# Side-chain replacements in a minibinder against a DNA repair methyltransferase

The target was a methylated-DNA--protein-cysteine methyltransferase from Bacillaceae, a protein that repairs alkylated guanine by transferring the alkyl group to one of its own cysteines. The site combined a helical surface with a loop near the N-terminus and the C-terminal tail.

Target sequence: MYYYKKITTPIFKELHLVATEKGISHIFLTENEFEQFQANASIQRDDVGYTEEAVQQIEEYFAGSRKAFNLSIDLQKGTAFQREVWRALSEIPFGVTKSYQDVATLIGRPKAVRALGQANRHNPLPIVVPCHRVIGKDRRLTGYAGDKLAEKEQLLALEGILVVEGMIKEGQ

Starting minibinder, 80 residues: QVEVELDIEKKEVTIDGEVYKLLDDVKAKIEKLEKLYQKGIIAILPLPAEKDGEYLVLLFFYNPKTKELKPFRINKVKKQ

Computed backbone of the complex, before any changes:
């Protein structure tokens, strides 16, 4: 049984948080993505409180008072490789970026950059698992994975990361 | 209680009396943002700015109906 809560944030009009009794399992950035999940899931509005801690921490993140999440996560999918990638993403600190190559090397799979990019795209918990902190080696936000680039720039800006004309600039 | 004044034509932002140069084309970013708003993405406009080698990024709420920009947050850019 899944439980959901819809919230509005500075970046996302309709952010849906989905939890089980064991922890947060999904974050949907748009109504359409949530509706597709809802159509195929046993899910109800959270009248128990399983989403409450995730809601609070995400609201604190957007308010600027939280830089790290401390949430129980209940992954419902993902291959061993995908879960390894998502765990590595979770180690990237607030306000820090890594390249796809950096993460691939970190997990001991330096030749798996393309597969890592697909794993990053399939992240079931955006924001909490910080896929937005992974960028191309040329420091450009524009590239193959063009979906949600505006949201990515907005999240990076929220974290104090400088983006100029689609490129990340160090504060020199 | 930070006072922020944006001058799109001059590509400047004044923050508590200090003038910063905007690093992006504000009008071009607004046009892009309006297209994303129609797709259900809320309109936050990030504007990088610089003064004397010191960088920051400002976040504005953009209202597509009124065309108004309201400052939301100012983040100093970390040096690495």
């Amino acid at each position: 049984m899944y439980y959901y809560k819809k919230i509005t944030t500075p970046i996302f009009k309709e952010l849906h948080l989905v939890a089980t009794e064991k922890g947060i399992s999904h974050i949907f950035l748009t109504e359409n993505e949530f509706e597709q999940f809802q159509a195929n899931a046993s899910i109800q509005r959270d009248d128990v409180g399983y989403t409450e801690e995730a809601v609070q921490q995400i609201e604190e993140y957007f308010a600027g008072s939280r830089k790290a999440f401390n949430l129980s996560i209940d992954l419902q999918k993902g291959t061993a490789f995908q879960r390894e990638v998502w765990r590595a993403l979770s180690e990237i600190p607030f306000g820090v970026t890594k390249s796809y190559q950096d993460v691939a090397t970190l997990i001991g799979r330096p030749k798996a950059v393309r597969a890592l990019g697909q794993a990053n795209r399939h992240n079931p918990l955006p924001i909490v698992v910080p896929c937005h902190r992974v960028i191309g080696k040329d420091r450009r936000l524009t590239g193959y994975a063009g979906d949600k680039l505006a949201e990515k720039e907005q999240l990076l800006a929220l974290e104090g990361i400088l983006v100029v004309e689609g490129m990340i600039k160090e504060g020199q | 209680q930070v006072e922020v004044e944006l001058d799109i034509e001059k590509k400047e932002v004044t923050i508590d009396g200090e003038v910063y140069k905007l690093l992006d084309d504000v009008k071009a970013k607004i046009e892009k943002l309006e297209k994303l708003y129609q797709k259900g993405i809320i309109a936050i406009l990030p504007l990088p700015a610089e003064k004397d080698g010191e960088y920051l990024v400002l976040l504005f709420f953009y209202n597509p109906k009124t065309k108004e920009l309201k400052p939301f947050r100012i983040n100093k850019v970390k040096k690495q």

On the target, Ala157 and Leu158 formed a hydrophobic patch along the helix from the polar Glu153 and Gln154. The loop offered Pro10, Ile11 and Lys13, while the tail mixed the aliphatic Leu162 and Val164 with the acidic Glu165.

All structures were computed models, and effects on binding were predicted from them rather than measured. Each round tested one binder replacement against the reference, the best design up to that point.

## Round 1: p.Lys79Ser

The replacement p.Lys79Ser gave a predicted loss. Lys79, in the binder's terminal loop, had only grazed target Gly171, yet the serine variant could not be placed reliably on the target. So marginal a contact did not explain the result.

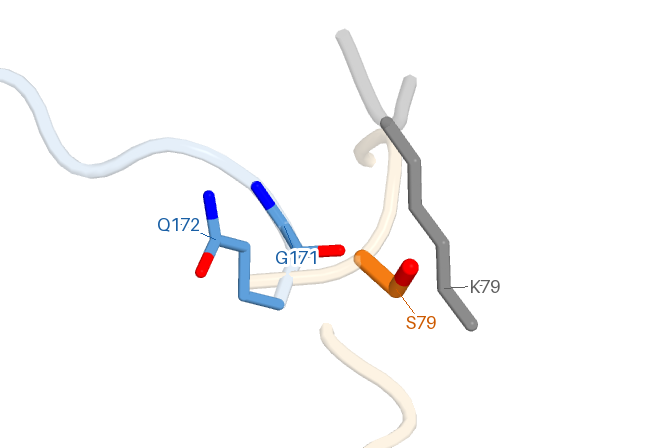
The p.Lys79Ser variant laid onto the reference pose near target Gly171 and Gln172, with the old side chain gray, the new one orange and target residues blue. The close-ups each come from a single predicted structure, whose polar contacts are dashed; the text counts only contacts that most of the models share.

## Round 2: p.Asp24Leu

A large predicted loss followed p.Asp24Leu. This binder loop aspartate sat near the like charges of target Glu153 and Glu165, but it also hydrogen-bonded to the Glu165 backbone. Leucine removed both the charge and the ability to make that bond, and no dependable binding geometry emerged. The polar interaction may have been worth more than the repulsion cost.

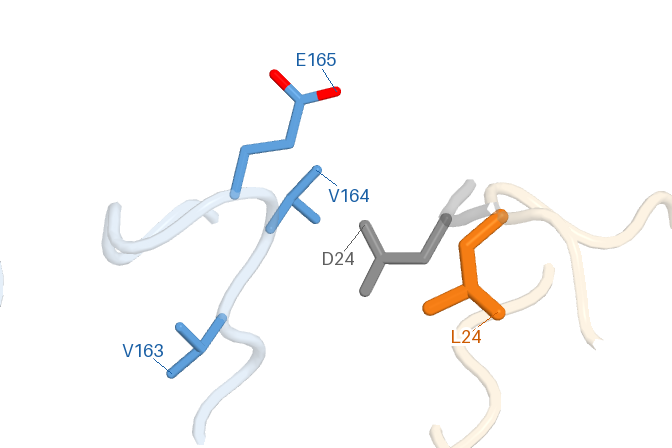
The p.Asp24Leu replacement beside target Val163, Val164 and Glu165.

## Round 3: p.Lys76Tyr

The replacement p.Lys76Tyr was predicted to destabilize the complex. Lys76, on binder strand 6, had merely brushed target Gly160. With an aromatic ring in its place the binder's position became uncertain, for reasons the contacts did not reveal.

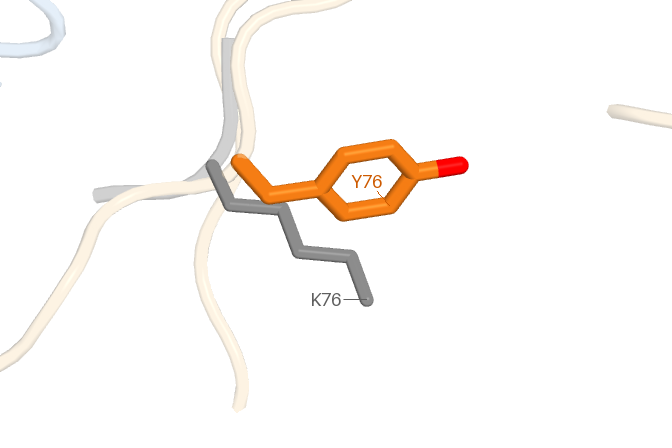
The p.Lys76Tyr replacement, with no target residue near enough to draw.

## Round 4: p.Pro48Phe

On binder strand 4, p.Pro48Phe produced a predicted loss. The proline had rested against Leu162 and Val164 of the target's tail, whereas the variant had no well-defined placement. Phenylalanine is also hydrophobic, so the compact shape or backbone restraint of proline probably mattered.

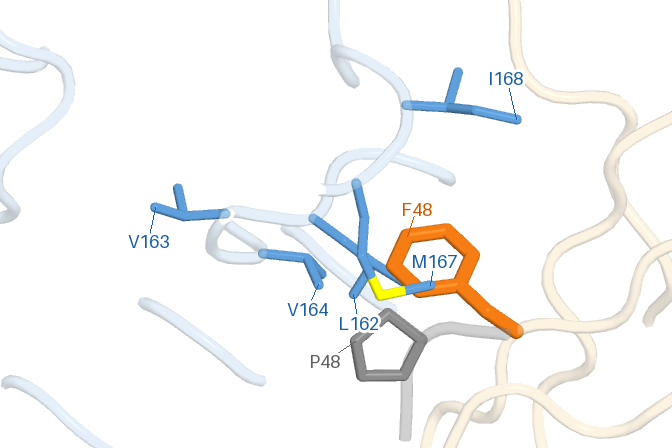
The p.Pro48Phe replacement with target Leu162, Val163, Val164, Met167 and Ile168.

## Round 5: p.Leu45Arg

The predicted loss from p.Leu45Arg was large. Leu45 had no consistent contact with the target, although its strand 4 neighbors Ile44 and Pro46 both met target Gln154. The arginine variant could not be positioned with confidence. A long, charged side chain might have disturbed the binder's own packing, but the interface offered no direct explanation.

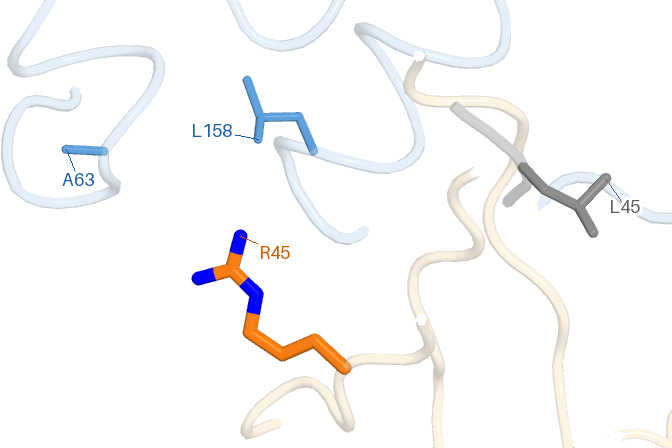
The p.Leu45Arg variant overlaid on the reference pose, with target Ala63 and Leu158.

## Round 6: p.Pro48Glu

The replacement p.Pro48Glu was predicted to destabilize the complex strongly. It put a carboxylate where binder Pro48 had met target Leu162 and Val164, and left the binding mode unresolved. Glutamate fared worse than phenylalanine, plausibly because it added the cost of desolvating a charge to that of losing the proline.

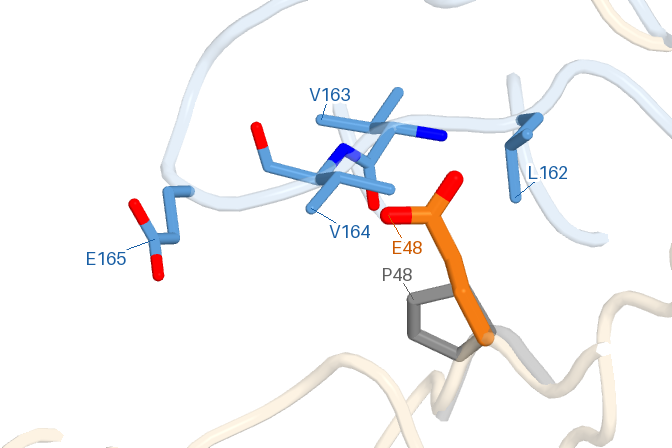
The p.Pro48Glu variant overlaid on the reference pose, with target Leu162 through Glu165.

## Round 7: p.Leu23Lys

With p.Leu23Lys came a large predicted loss. Leu23, in a binder loop, had lain against target Val164, and the lysine variant found no convincing orientation. A branched hydrocarbon presumably covered that valine better than a flexible, charged side chain could, even with acidic residues in the tail.

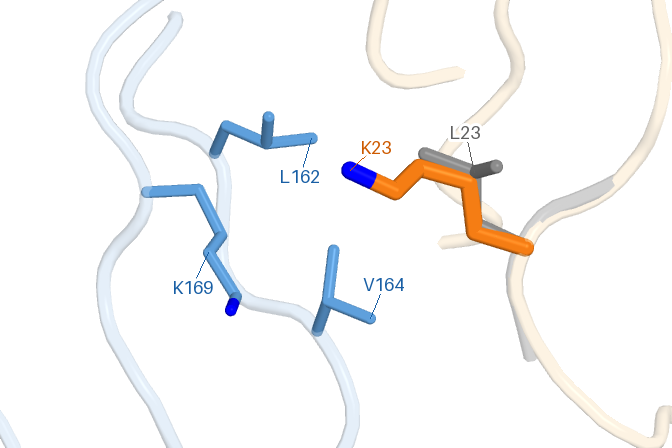
The p.Leu23Lys variant superimposed on the reference pose, with target Leu162, Val164 and Lys169.

## Round 8: p.Arg73Ser

Shortening a strand 6 side chain through p.Arg73Ser caused a large predicted loss. Binder Arg73 had hydrogen-bonded to the backbone of target Phe62 and Ala63 while leaning on Leu158. Arginine suits this double role, with hydrogen-bond donors at the end of an aliphatic stem. Serine probably lacked the reach, and its complex could not be modelled reliably.

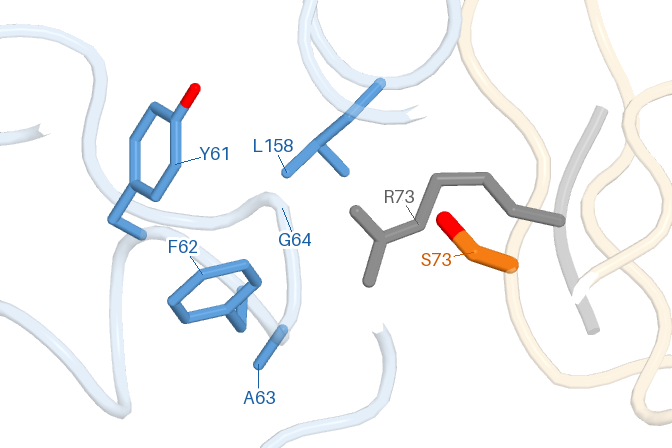
The p.Arg73Ser replacement with target Tyr61 through Gly64 and Leu158.

## Round 9: p.Ile44Leu

The replacement p.Ile44Leu gave a large predicted gain and became the reference. On binder strand 4, leucine kept isoleucine's contacts with target Pro10, Ile11 and Gln154, including the hydrogen bond from its own backbone to Gln154. Elsewhere, binder Pro46 picked up target Ala157 and binder Tyr55 reached Lys169, while binder Leu36 and Ile41 left Ala150 and Glu151, respectively.

Moving the side-chain branch one carbon outward may have let the strand settle better between the target's loop and helix. The unchanged partners at position 44 did not by themselves explain the size of the effect.

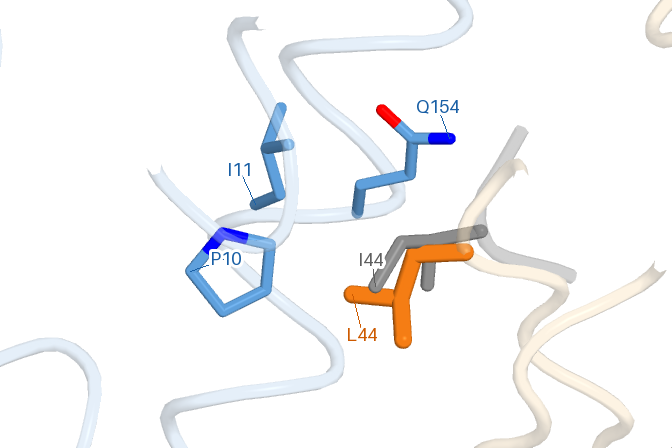
The p.Ile44Leu replacement among target Pro10, Ile11 and Gln154.

## Round 10: p.Leu56Ile

On binder strand 5, p.Leu56Ile was predicted to destabilize the complex greatly. Both isomers only skimmed target Leu162, and the neighboring binder Tyr55 lost its contact with target Gly171. That was little to account for such a result, though branching nearer the backbone may have altered packing within the binder.

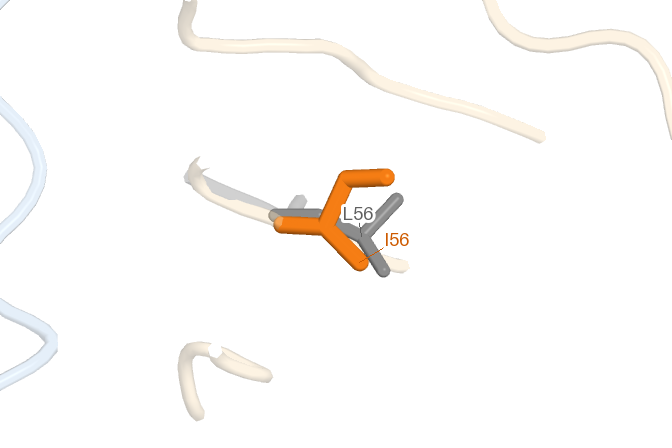
The p.Leu56Ile replacement, with no target residue within drawing distance.

## Round 11: p.Asp24Tyr

The replacement p.Asp24Tyr brought a large predicted loss. As with leucine, the binder's placement became unreliable. Tyrosine can form hydrogen bonds, but its hydroxyl, at the far end of a bulky ring, was unlikely to reproduce aspartate's short link to the backbone of target Glu165.

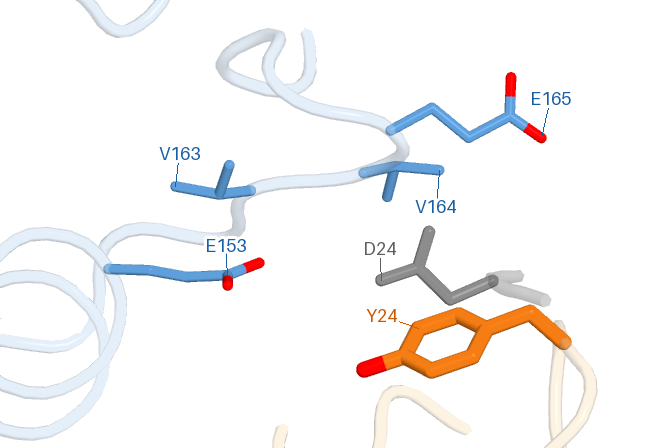
The p.Asp24Tyr replacement with target Glu153, Val163, Val164 and Glu165.

## Round 12: p.Ile41Asp

The replacement p.Ile41Asp was predicted to stabilize the complex and was carried forward with Leu44. In the reference, this binder loop isoleucine had no persistent partner, whereas aspartate lay against target Lys13. The backbone of binder Ile42 also gained a hydrogen bond to Lys13. Farther away, binder Tyr55 exchanged target Gly171 for Glu170, and binder Phe72 left Pro10.

An acidic group beside a lysine was plausibly a better match than an idle hydrophobic side chain, although no salt bridge was identified.

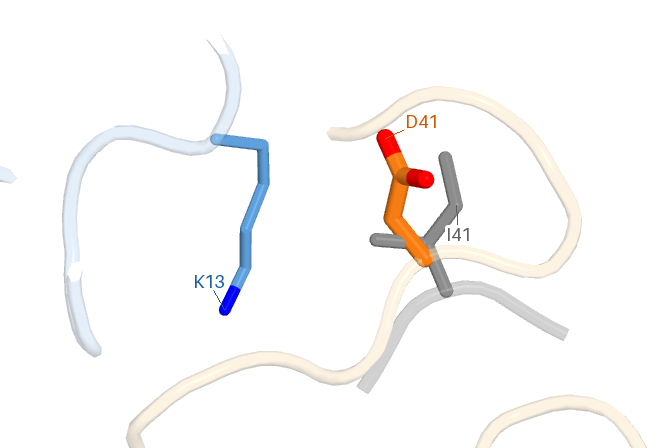
The p.Ile41Asp replacement beside target Lys13.

## Round 13: p.Leu44Pro

A large predicted loss resulted from p.Leu44Pro. In this reference, binder Leu44 touched target Ile11, Gln154 and Leu158; proline kept Ile11 and Gln154 but traded Leu158 for Pro10. The backbone hydrogen bond to Gln154 survived, presumably through the carbonyl, since proline has no amide hydrogen. Binder Val77 lost target Leu162, while binder Val57 gained Gly160 and binder Phe72 gained Pro10 and Leu158.

Isoleucine, leucine and proline all made the backbone bond, so leucine's advantage more likely lay in its shape and reach. Proline may also have strained the strand.

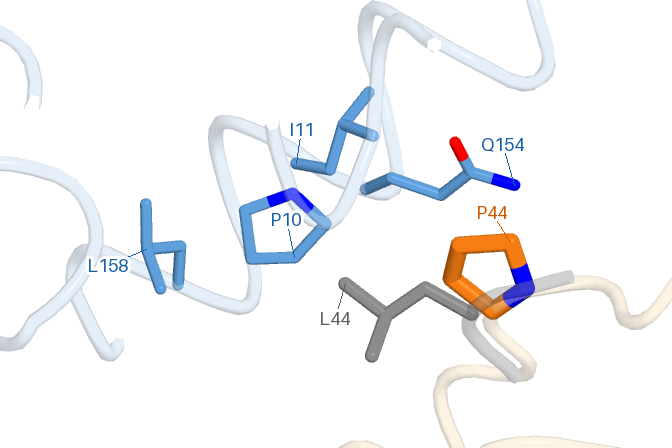
The p.Leu44Pro replacement among target Pro10, Ile11, Gln154 and Leu158.

## Round 14: p.Asp25Asn

A predicted gain came from p.Asp25Asn, which joined Leu44 and Asp41 in the reference. Neither residue at this binder loop position engaged the target consistently, and the new contact was a distant one, between binder Lys79 and target Gly171. Removing a negative charge next to binder Asp24 may have eased repulsion from the acidic target surface, but the contacts did not establish a cause.

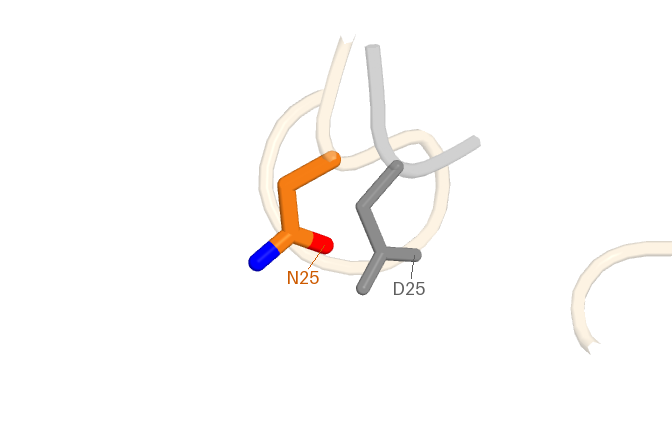
The p.Asp25Asn replacement, with no target residue close enough to show.

## Round 15: p.Val57Phe

The replacement p.Val57Phe was predicted to destabilize the complex severely. Val57, on binder strand 5, had fitted against target Ala157 and Leu162, where the helix gave way to the tail. The phenylalanine variant yielded no trustworthy arrangement, suggesting that this junction had too little room for a ring.

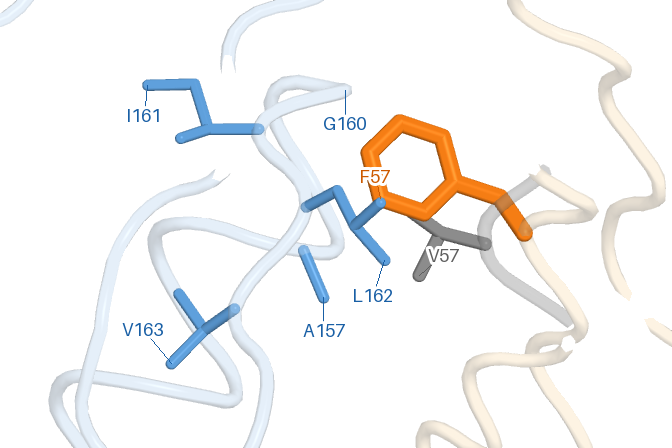
The p.Val57Phe replacement with target Ala157 and Gly160 through Val163.

## Round 16: p.Leu59Phe

Farther along strand 5, p.Leu59Phe led to a large predicted loss. Phenylalanine retained leucine's contacts with target Ala157 and Leu158, and binder Phe72 regained Pro10. However, binder Leu44 lost target Leu158, and binder Tyr37 lost both its hydrogen bond to the Ile11 backbone and its contact with Lys13. The larger ring may have kept its own partners while levering other parts of the binder away.

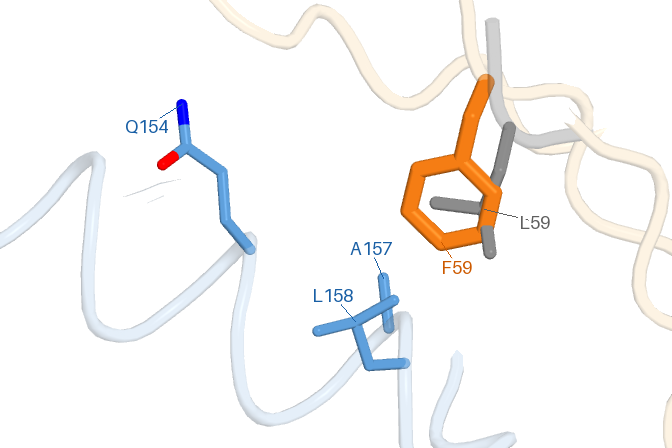
The p.Leu59Phe replacement with target Gln154, Ala157 and Leu158.

## Round 17: p.Lys29Tyr

For p.Lys29Tyr, in the binder's helix, the predicted loss was large. Lys29 had formed a salt bridge with target Glu153, whereas tyrosine made only glancing contact with Ala150, Glu153 and Gln154. Binder Arg73 also lost its bond to the backbone of target Phe62. Binder Asp24 no longer sat near Glu153, but any relief from repulsion apparently fell short of replacing the charge pair.

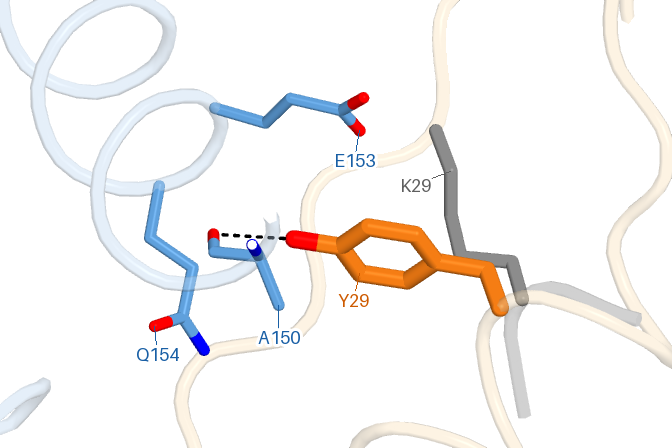
The p.Lys29Tyr replacement with target Ala150, Glu153 and Gln154.

## Round 18: p.Asp24Ser

The replacement p.Asp24Ser gave a predicted loss. In this reference, binder Asp24 rested against target Val164 and Glu165 and bonded to the Glu165 backbone; serine held no lasting contact. Binder Val57 also shifted from target Leu162 to Gly160. The small polar residue cost less than leucine or tyrosine had, albeit against different references. All three results suggested that aspartate's hold on the tail outweighed its unfavorable charge.

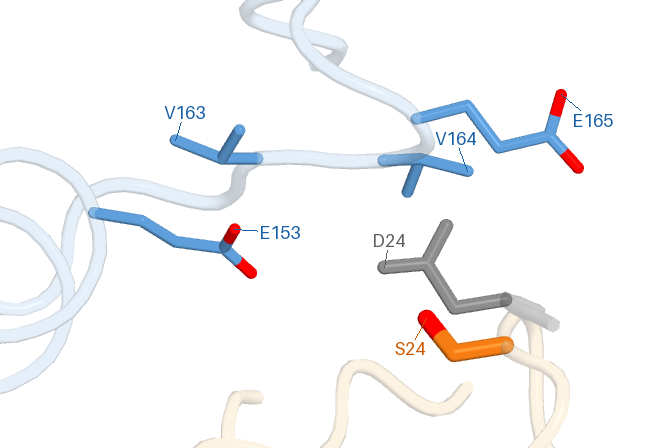
The p.Asp24Ser replacement with target Glu153, Val163, Val164 and Glu165.

## The final design and what the target favored

The best design combined p.Ile44Leu, p.Ile41Asp and p.Asp25Asn. It showed a large predicted gain over the start, with a confidently modelled interface.

Final sequence: QVEVELDIEKKEVTIDGEVYKLLDNVKAKIEKLEKLYQKGDIALLPLPAEKDGEYLVLLFFYNPKTKELKPFRINKVKKQ

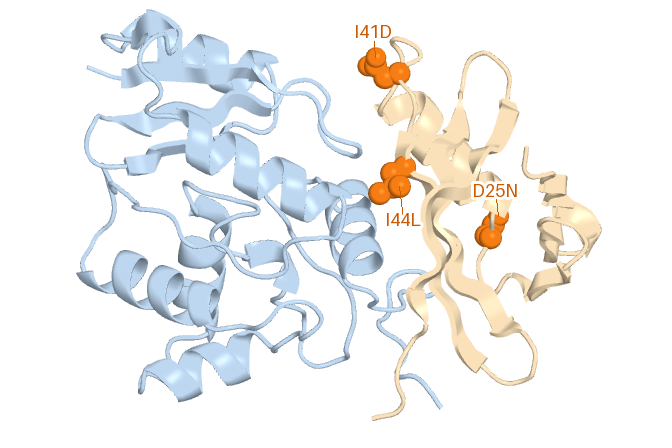
The whole final complex, with the target pale blue, the binder pale orange and the side chains that differ from the start as orange spheres.

The predictions favored a binder sheet with modestly sized hydrophobic side chains: Leu44 against target Pro10, Ile11 and Leu158, Val57 and Leu59 over the patch around Ala157, and Pro48 against Leu162 and Val164. Binder Leu23 added nonpolar cover for target Val164 from a loop.

Around that center, they favored polar residues of suitable length and charge. Binder Lys29 paired with target Glu153, Arg73 reached the backbone of target Phe62 and Ala63, Asp24 held the backbone of target Glu165, and Asp41 sat beside target Lys13. Neutral asparagine was preferred to aspartate at binder position 25.

The predictions argued against phenylalanine at binder positions 48, 57 and 59, charges facing the tail's aliphatic residues, proline at 44, and giving up Lys29, Arg73 or even the seemingly repulsive Asp24. They also favored keeping Leu45, Leu56, Lys76 and Lys79, where having little contact with the target did not make a binder residue safe to replace.